Interface chemistry of an antibody Fv modelled against a BrnT family toxin

This site asks a binder to cover exposed hydrophobic side chains on strands while also accommodating the charged groups and backbone of nearby loops and helices. Burying the former is generally favorable, whereas burying polar groups costs them their water. The target is a BrnT family toxin from a Chloroflexia bacterium, and the binder is an antibody Fv. All structures and binding effects here are computed estimates that only experiments could confirm.

Target sequence: MKHDVTPTEVEEVMASDSIVVRQTYKNRLQVTGLTFHGRVLAVVIGPAPDNPRVYYTFSARPASRKERRFYQEQREP

Starting design: VH: QVQLVESGGGVVQPGRSLRLSCAASGFTFSNYGMHWVRQTPDRGLEWVAIIKQGGVDIFYADSVKGRFTISRDNYKNTLYLQMNSLRAEDTAVYFCARDLTQNLLSIVMAYWGQGTLVTVSS VL: DIQMTQSPSTLSASVGDRVTITCRASQSISNYLAWYQQKPGKAPKLLIYKASTLYTGVPSRFSGSGSGTEFTLTISGLQPDDFVTYYCLQYDTKSTFGQGTKVEIK

Structure prediction before any mutation:
């Protein structure tokens, strides 16, 4: 575990109603969001075939300072 | 207040194309998944397509796959439906709809436009 | 595609009545079931999602129950504005609407 991010923390971000999503290279998505304890993660995901509610997780790490700033600016109350 | 306004409906002949637009306001458009849904008196409501927040995750109903293309322009806050090879059975009122939340795993539609009529006839 | 069978197609009732509308899925959809109300000439309105969660601003006379393949919308104490059409929606695998139930005044 390179960045000390747990599977539970990833699930918390993916279940959040307050996330920022952007497209990354190779048609992947980066989700920036909060864990239950307030840690901001960057989670890279890709689509599952035929189900819009299912994604594969490729990586997860703590968000950078720039990513945290962008998340705070783009999130809705 | 969330507002969704469809446009671009009209009367077209079978085999022709038509492009619908949905102008969005009152929310951060890029944060939500968006749908097209159509309705006829005899078939009721039929889900047509979804495009997710990132703009690359796109899913279609089997009835329109290969003929319709959903897209979005997050700078113009606009959702599109390009309808090619139109058939009589595509005649319907077309609604755009927004997901309830920003959550990628939640795709329940909570906010709807008032619809635009598409008629495909000779 | 998942088929949704909604019943009854038409329901006659009086103001104040308790009515029940049922949707049955062709395969399990867990709790990924929503209920919509639609007035003539208007867009659908979300009433309930996740089978039983009441959408914000929806009157408490509306309630939903069920999981798996069988789901129920209950309206307790029908009001004049409730004599309209109702649809279920599965959103487990893509999305599929039921055929609708028209609630008519007796």

Binder residues are marked HC (heavy chain) or LC (light chain), and unmarked residues belong to the target. Numbering is sequential along each chain. Each trial modifies the best design so far, initially the starting design, and is compared with it.

Trial 1. LC Y91F, in CDR-L3, is predicted to be tolerated, with no clear gain. Both residues hydrogen-bond to target R53 through their backbone, which suggests that the tyrosine hydroxyl is dispensable. The starting design is kept.

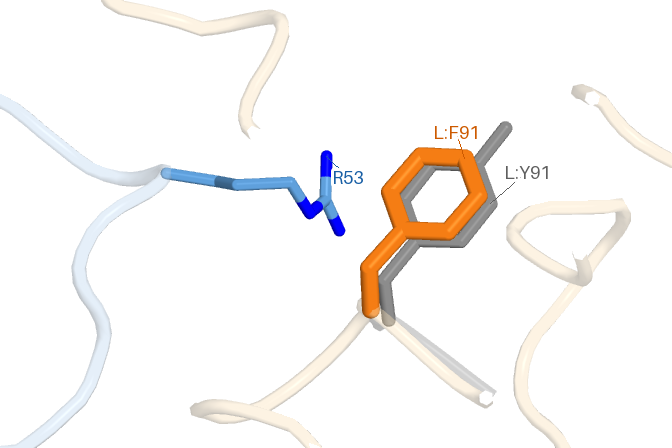
LC Y91F beside target R53, with the old side chain in gray, the new one in orange and the target residue in blue. Each close-up shows one of several predicted models, with close polar atoms joined by dashes; a bond that most other predictions lack is treated as absent in the text.

Trial 2. LC Y32F, in CDR-L1, leaves predicted binding about the same. Tyrosine both packs against target R53 and hydrogen-bonds to it, whereas phenylalanine only packs. That bond appears to add little, and the replacement is not adopted.

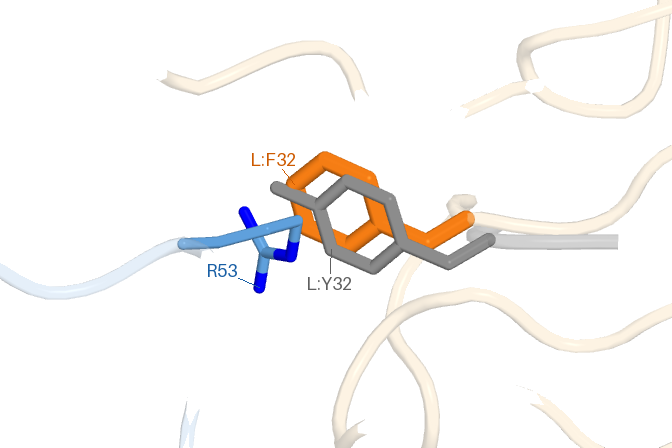
LC Y32F with target R53.

Trial 3. HC N31S+F59I is expected to reduce affinity. In CDR-H1, HC N31 hydrogen-bonds to the backbone of target Q74, while in CDR-H2, HC F59 lies against the target loop at D50, N51 and P52. The variant cannot be placed reliably, so its contacts are unknown. Serine has less reach and isoleucine lacks a flat ring, so either could be responsible. The pair is discarded.

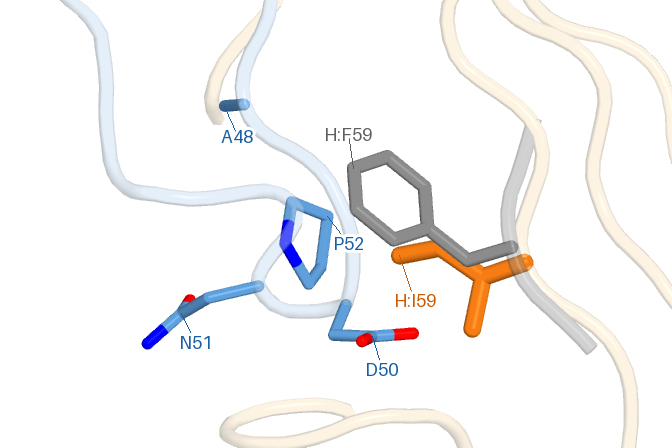
HC F59I with target A48, D50, N51 and P52.

Trial 4. HC I107H, in CDR-H3, is predicted to bind better. Histidine retains the packing of isoleucine against target P52 and R53 and adds a hydrogen bond to R53, while the backbone of nearby HC L105 also gains one to that arginine. A ring that can both pack and accept a hydrogen bond plausibly suits this polar loop. This becomes the best design so far.

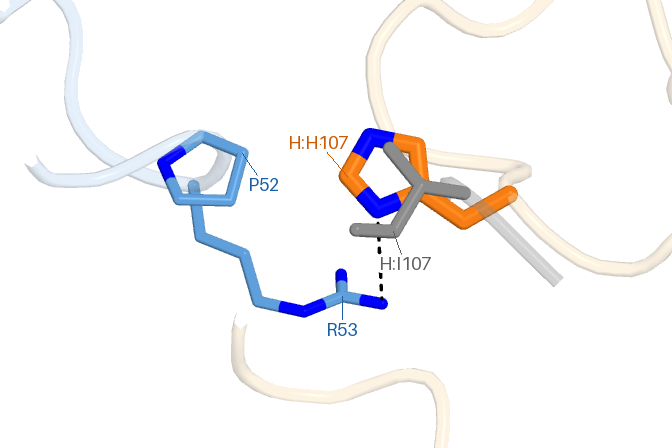
HC I107H with target P52 and R53.

Trial 5. HC L105P, in CDR-H3, is far less likely to bind, by the model. Leucine rests against target R53 and hydrogen-bonds to it through the backbone, but no dependable pose emerges with proline. Proline restricts backbone geometry and lacks an amide hydrogen, so it may distort the loop. Leucine stays.

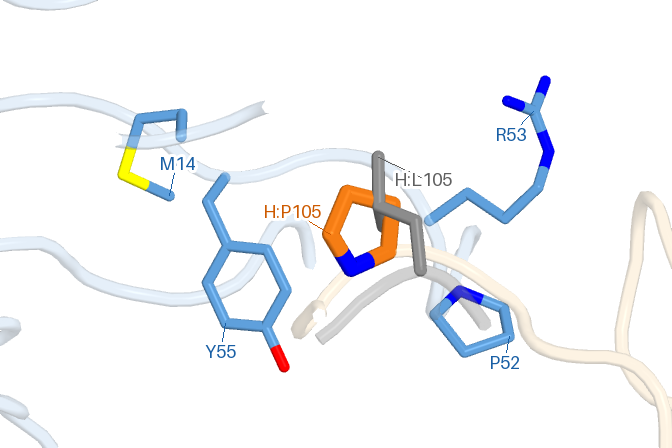
HC L105P with target M14, P52, R53 and Y55.

Trial 6. HC Q53M, in CDR-H2, makes little difference to predicted binding. Glutamine touches target V21, and methionine extends that contact to I19. Although methionine suits these hydrophobic neighbors, other contacts are both gained and lost, with no evident net benefit. Glutamine is retained.

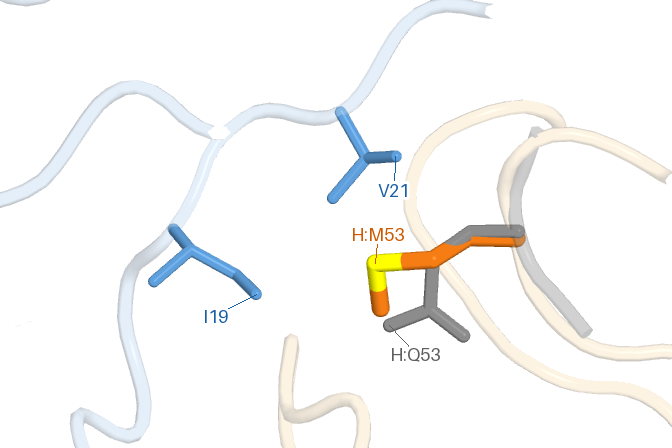
HC Q53M with target I19 and V21.

Trial 7. HC T28N+Q102R is expected to enhance affinity. In CDR-H1, asparagine keeps the backbone hydrogen bond to target E76 but loses the additional bond made by threonine. In CDR-H3, arginine preserves the bonds of glutamine to the backbone of target D17 and I19, and exchanges a hydrogen bond to the E76 backbone for a salt bridge with that residue. It also packs along S18 and I19 and bonds to the Q74 backbone. Its length and charge offer a plausible explanation, but the trial does not separate the two replacements. Both are carried forward.

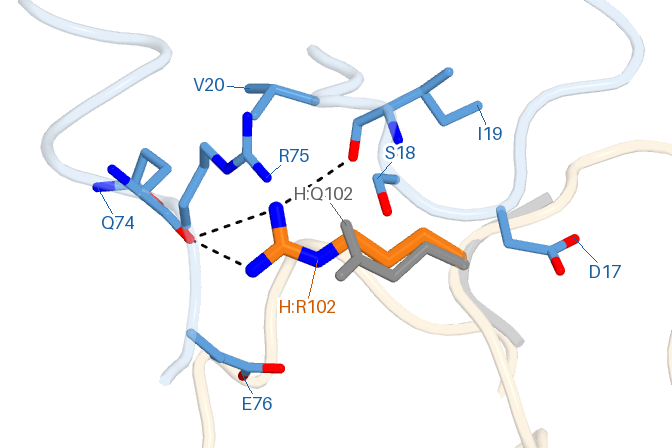
HC Q102R with target D17, S18, I19, V20, Q74, R75 and E76.

Trial 8. HC L104N, in CDR-H3, is predicted to be severely damaging. Leucine packs against target I19 and V21, whereas asparagine only grazes these residues, I45 and P52. The salt bridge between HC R102 and target E76 also disappears, as does the hydrogen bond from HC D57 to target Y55. A polar amide probably makes a poor cover for this hydrophobic patch, and the replacement is rejected.

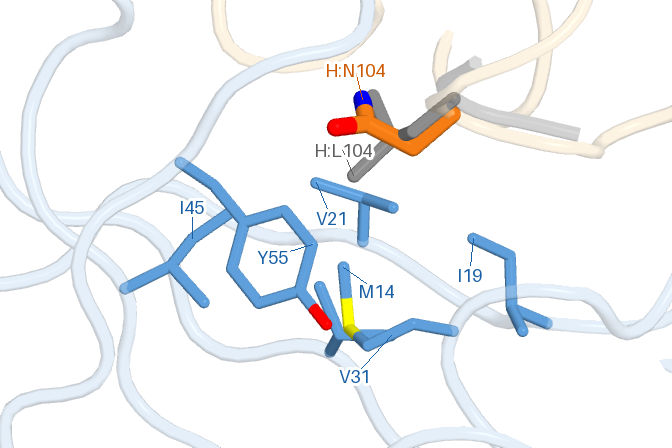
HC L104N with target M14, I19, V21, V31, I45 and Y55.

Trial 9. HC L105R, in CDR-H3, is more likely to bind, by the model. Arginine keeps the backbone hydrogen bond to target R53 and the packing against R53 and Y55 that leucine provides. It adds contact with M14 and a salt bridge with E11, both on a target helix. Its aliphatic stem seems to substitute for leucine while its charged tip reaches an acidic partner. The replacement joins the best design so far.

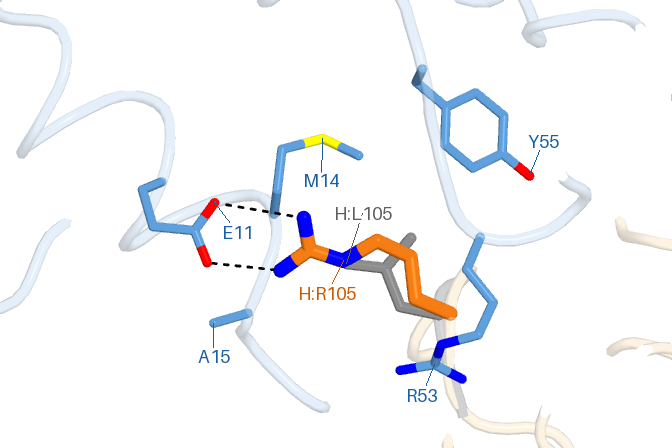
HC L105R with target E11, M14, A15, R53 and Y55.

Trial 10. HC K52R, in CDR-H2, is predicted to bind worse. Lysine hydrogen-bonds to target Y55 and to the backbone of P52. Arginine keeps the P52 bond and packs there, but loses the bond to Y55, as does HC D57. The bulkier guanidinium may disturb a polar network that fits the compact tip of lysine. Lysine remains.

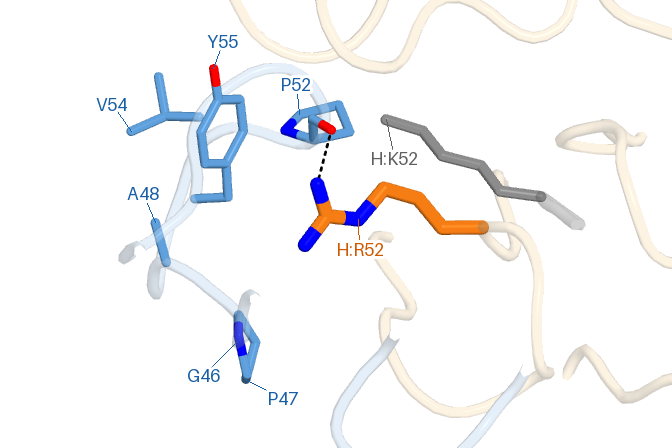
HC K52R with target G46, P47, A48, P52, V54 and Y55.

Trial 11. HC G54V, in CDR-H2, is expected neither to help nor to hurt. Glycine makes only marginal contact with target Q23 and L29, while valine packs against both and against R22. The contacts do not explain why this extra packing brings no benefit. The design keeps glycine.

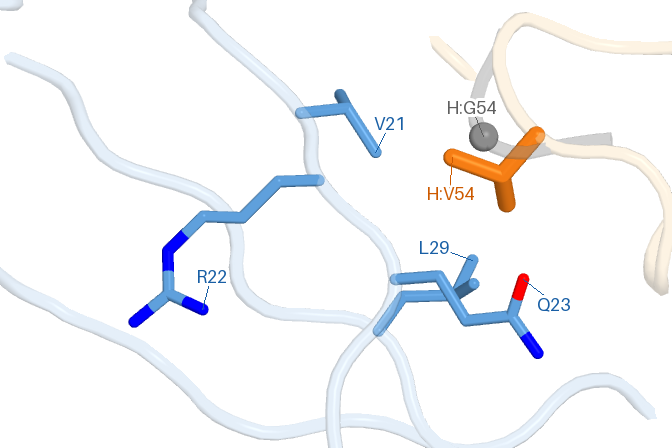
HC G54V with target V21, R22, Q23 and L29.

Trial 12. For LC Y32D, in CDR-L1, predicted affinity is essentially unchanged. Aspartate trades the packing and hydrogen bond of tyrosine for a salt bridge with the same target residue, R53. Together with trial 2, this suggests that the position can engage that arginine about equally well through a ring or a charge. Tyrosine is left in place.

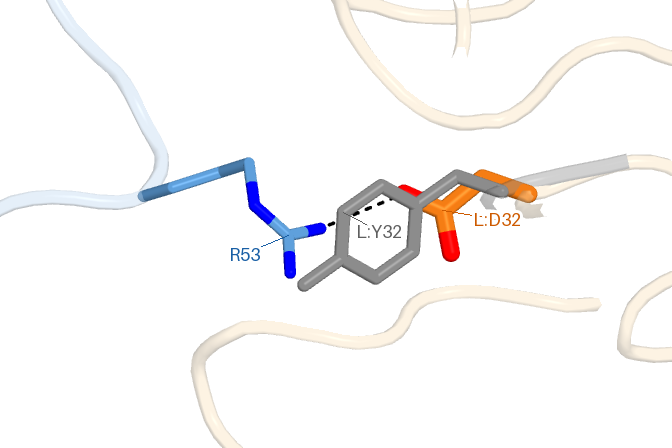
LC Y32D with target R53.

Trial 13. HC T101V, in CDR-H3, is predicted to be tolerated without improving binding. The similarly shaped valine still packs against target D17 but cannot reproduce the hydrogen bond of threonine. Neighboring HC R102 loses its salt bridge with target E76 and gains backbone hydrogen bonds with S18 and I19, which may compensate. The replacement is not kept.

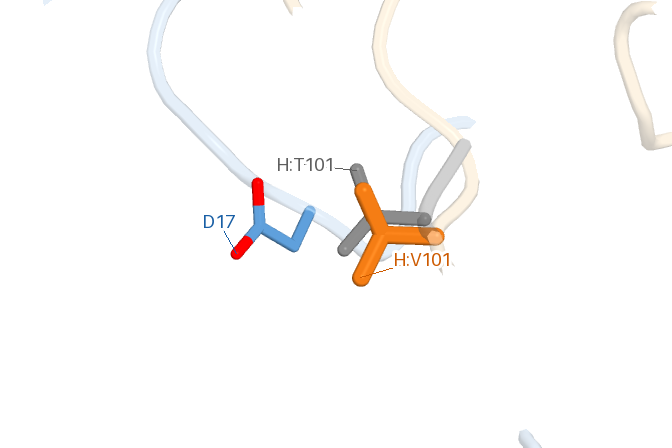
HC T101V with target D17.

Trial 14. HC L104D, in CDR-H3, is expected to hurt binding greatly. Leucine covers target I19, V21 and Y55, and the aspartate variant has no convincing bound arrangement. Burying a carboxylate here would be costly, and target D17 might repel it. Since neutral asparagine also fares badly, the shared cause is probably the loss of hydrophobic packing. Leucine is preserved.

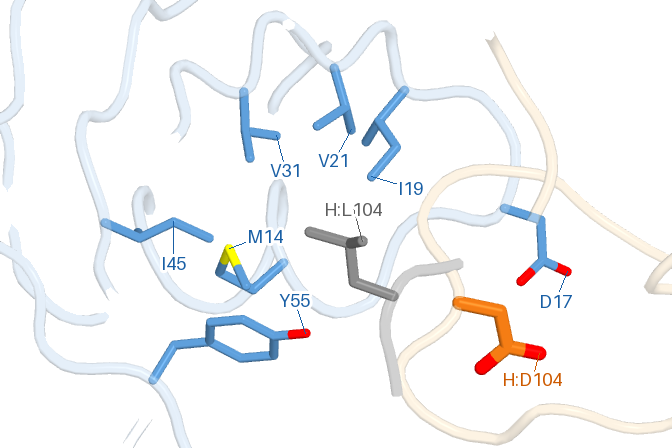
HC L104D laid onto the earlier design's pose, with target M14, D17, I19, V21, V31, I45 and Y55.

Trial 15. LC D92Y, in CDR-L3, is predicted to be advantageous. Aspartate forms a salt bridge with target R53, which tyrosine gives up in favor of packing against that residue. An aromatic face can associate well with arginine and may cost less to desolvate than a carboxylate, although the contacts alone do not establish this. The variant becomes the best design so far.

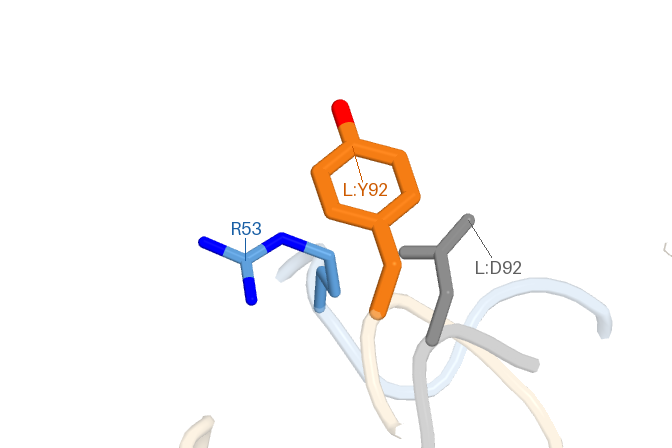
LC D92Y with target R53.

Trial 16. HC R105Y+LC Y32F is less likely to bind, by the model. In CDR-H3, tyrosine keeps the packing on target M14 and R53 and the backbone bond to R53, and adds contact with Y55. It removes a close approach of like charges with R53, but also the salt bridge with E11. In CDR-L1, phenylalanine again packs on target R53 without hydrogen-bonding. Because LC Y32F alone is neutral in trial 2, the lost salt bridge is the likelier cause, though that test uses an earlier design. Neither replacement is adopted.

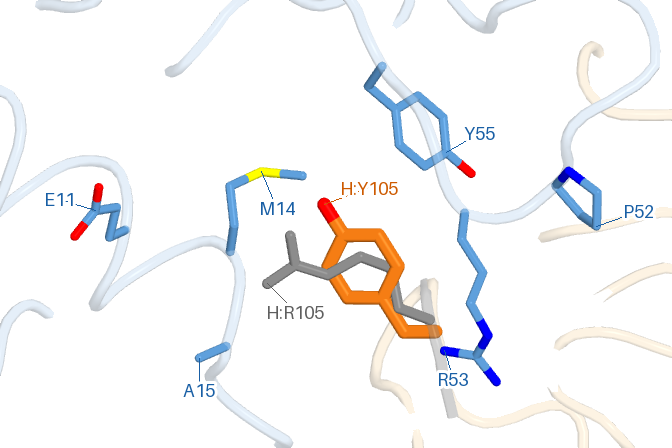
HC R105Y with target E11, M14, A15, P52, R53 and Y55.

Trial 17. HC R102L, in CDR-H3, is expected to reduce affinity sharply. Leucine retains the backbone bond with target D17 and the packing on I19. It loses the salt bridge with E76, the packing on S18 and E76, and the bond to the Q74 backbone. HC N31 and HC Y32 also lose their hydrogen bonds to target Q74 and E76, respectively. A long polar side chain apparently helps secure this end of the target, and arginine stays.

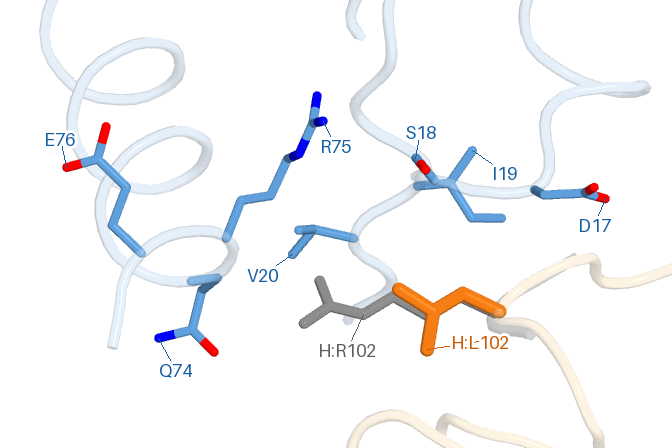
HC R102L with target D17, S18, I19, V20, Q74, R75 and E76.

The best design overall is that of trial 15, which carries HC T28N+Q102R+L105R+I107H and LC D92Y. It has a confidently modelled interface and is predicted to bind far better than the starting design.

Final design: VH: QVQLVESGGGVVQPGRSLRLSCAASGFNFSNYGMHWVRQTPDRGLEWVAIIKQGGVDIFYADSVKGRFTISRDNYKNTLYLQMNSLRAEDTAVYFCARDLTRNLRSHVMAYWGQGTLVTVSS VL: DIQMTQSPSTLSASVGDRVTITCRASQSISNYLAWYQQKPGKAPKLLIYKASTLYTGVPSRFSGSGSGTEFTLTISGLQPDDFVTYYCLQYYTKSTFGQGTKVEIK

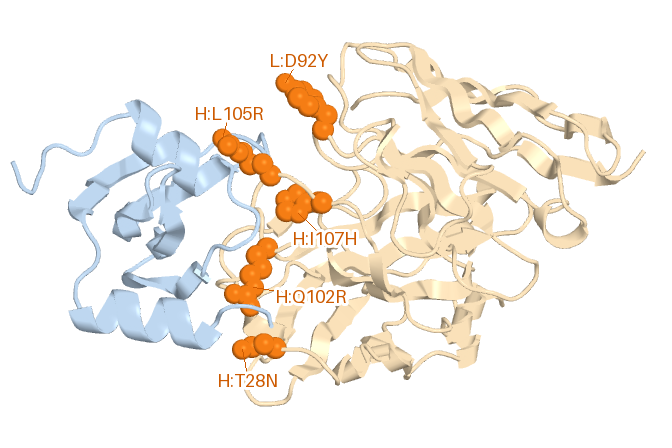
The whole final complex, with the target in pale blue, the binder in pale orange and side chains that differ from the start as orange spheres.

For this target, the predictions favor a CDR-H3 with a hydrophobic center flanked by long basic side chains. HC L104 covers target I19, V21 and Y55, while HC R102 reaches E76 and the Q74 backbone, and HC R105 lies across M14 to reach E11. Around target R53, they favor histidine over isoleucine at HC 107 and tyrosine over aspartate at LC 92. In CDR-H2, lysine is preferred at HC 52, where it joins HC D57 in hydrogen-bonding to target Y55.

The predictions argue against asparagine or aspartate at HC 104, proline at HC 105, leucine at HC 102 and arginine at HC 52. They also disfavor the pairs HC N31S+F59I and HC R105Y+LC Y32F, without isolating a cause in either. The single replacements tried at HC 53, HC 54, HC 101, LC 32 and LC 91 are tolerated, so neither extra packing nor a new salt bridge guarantees a predicted gain.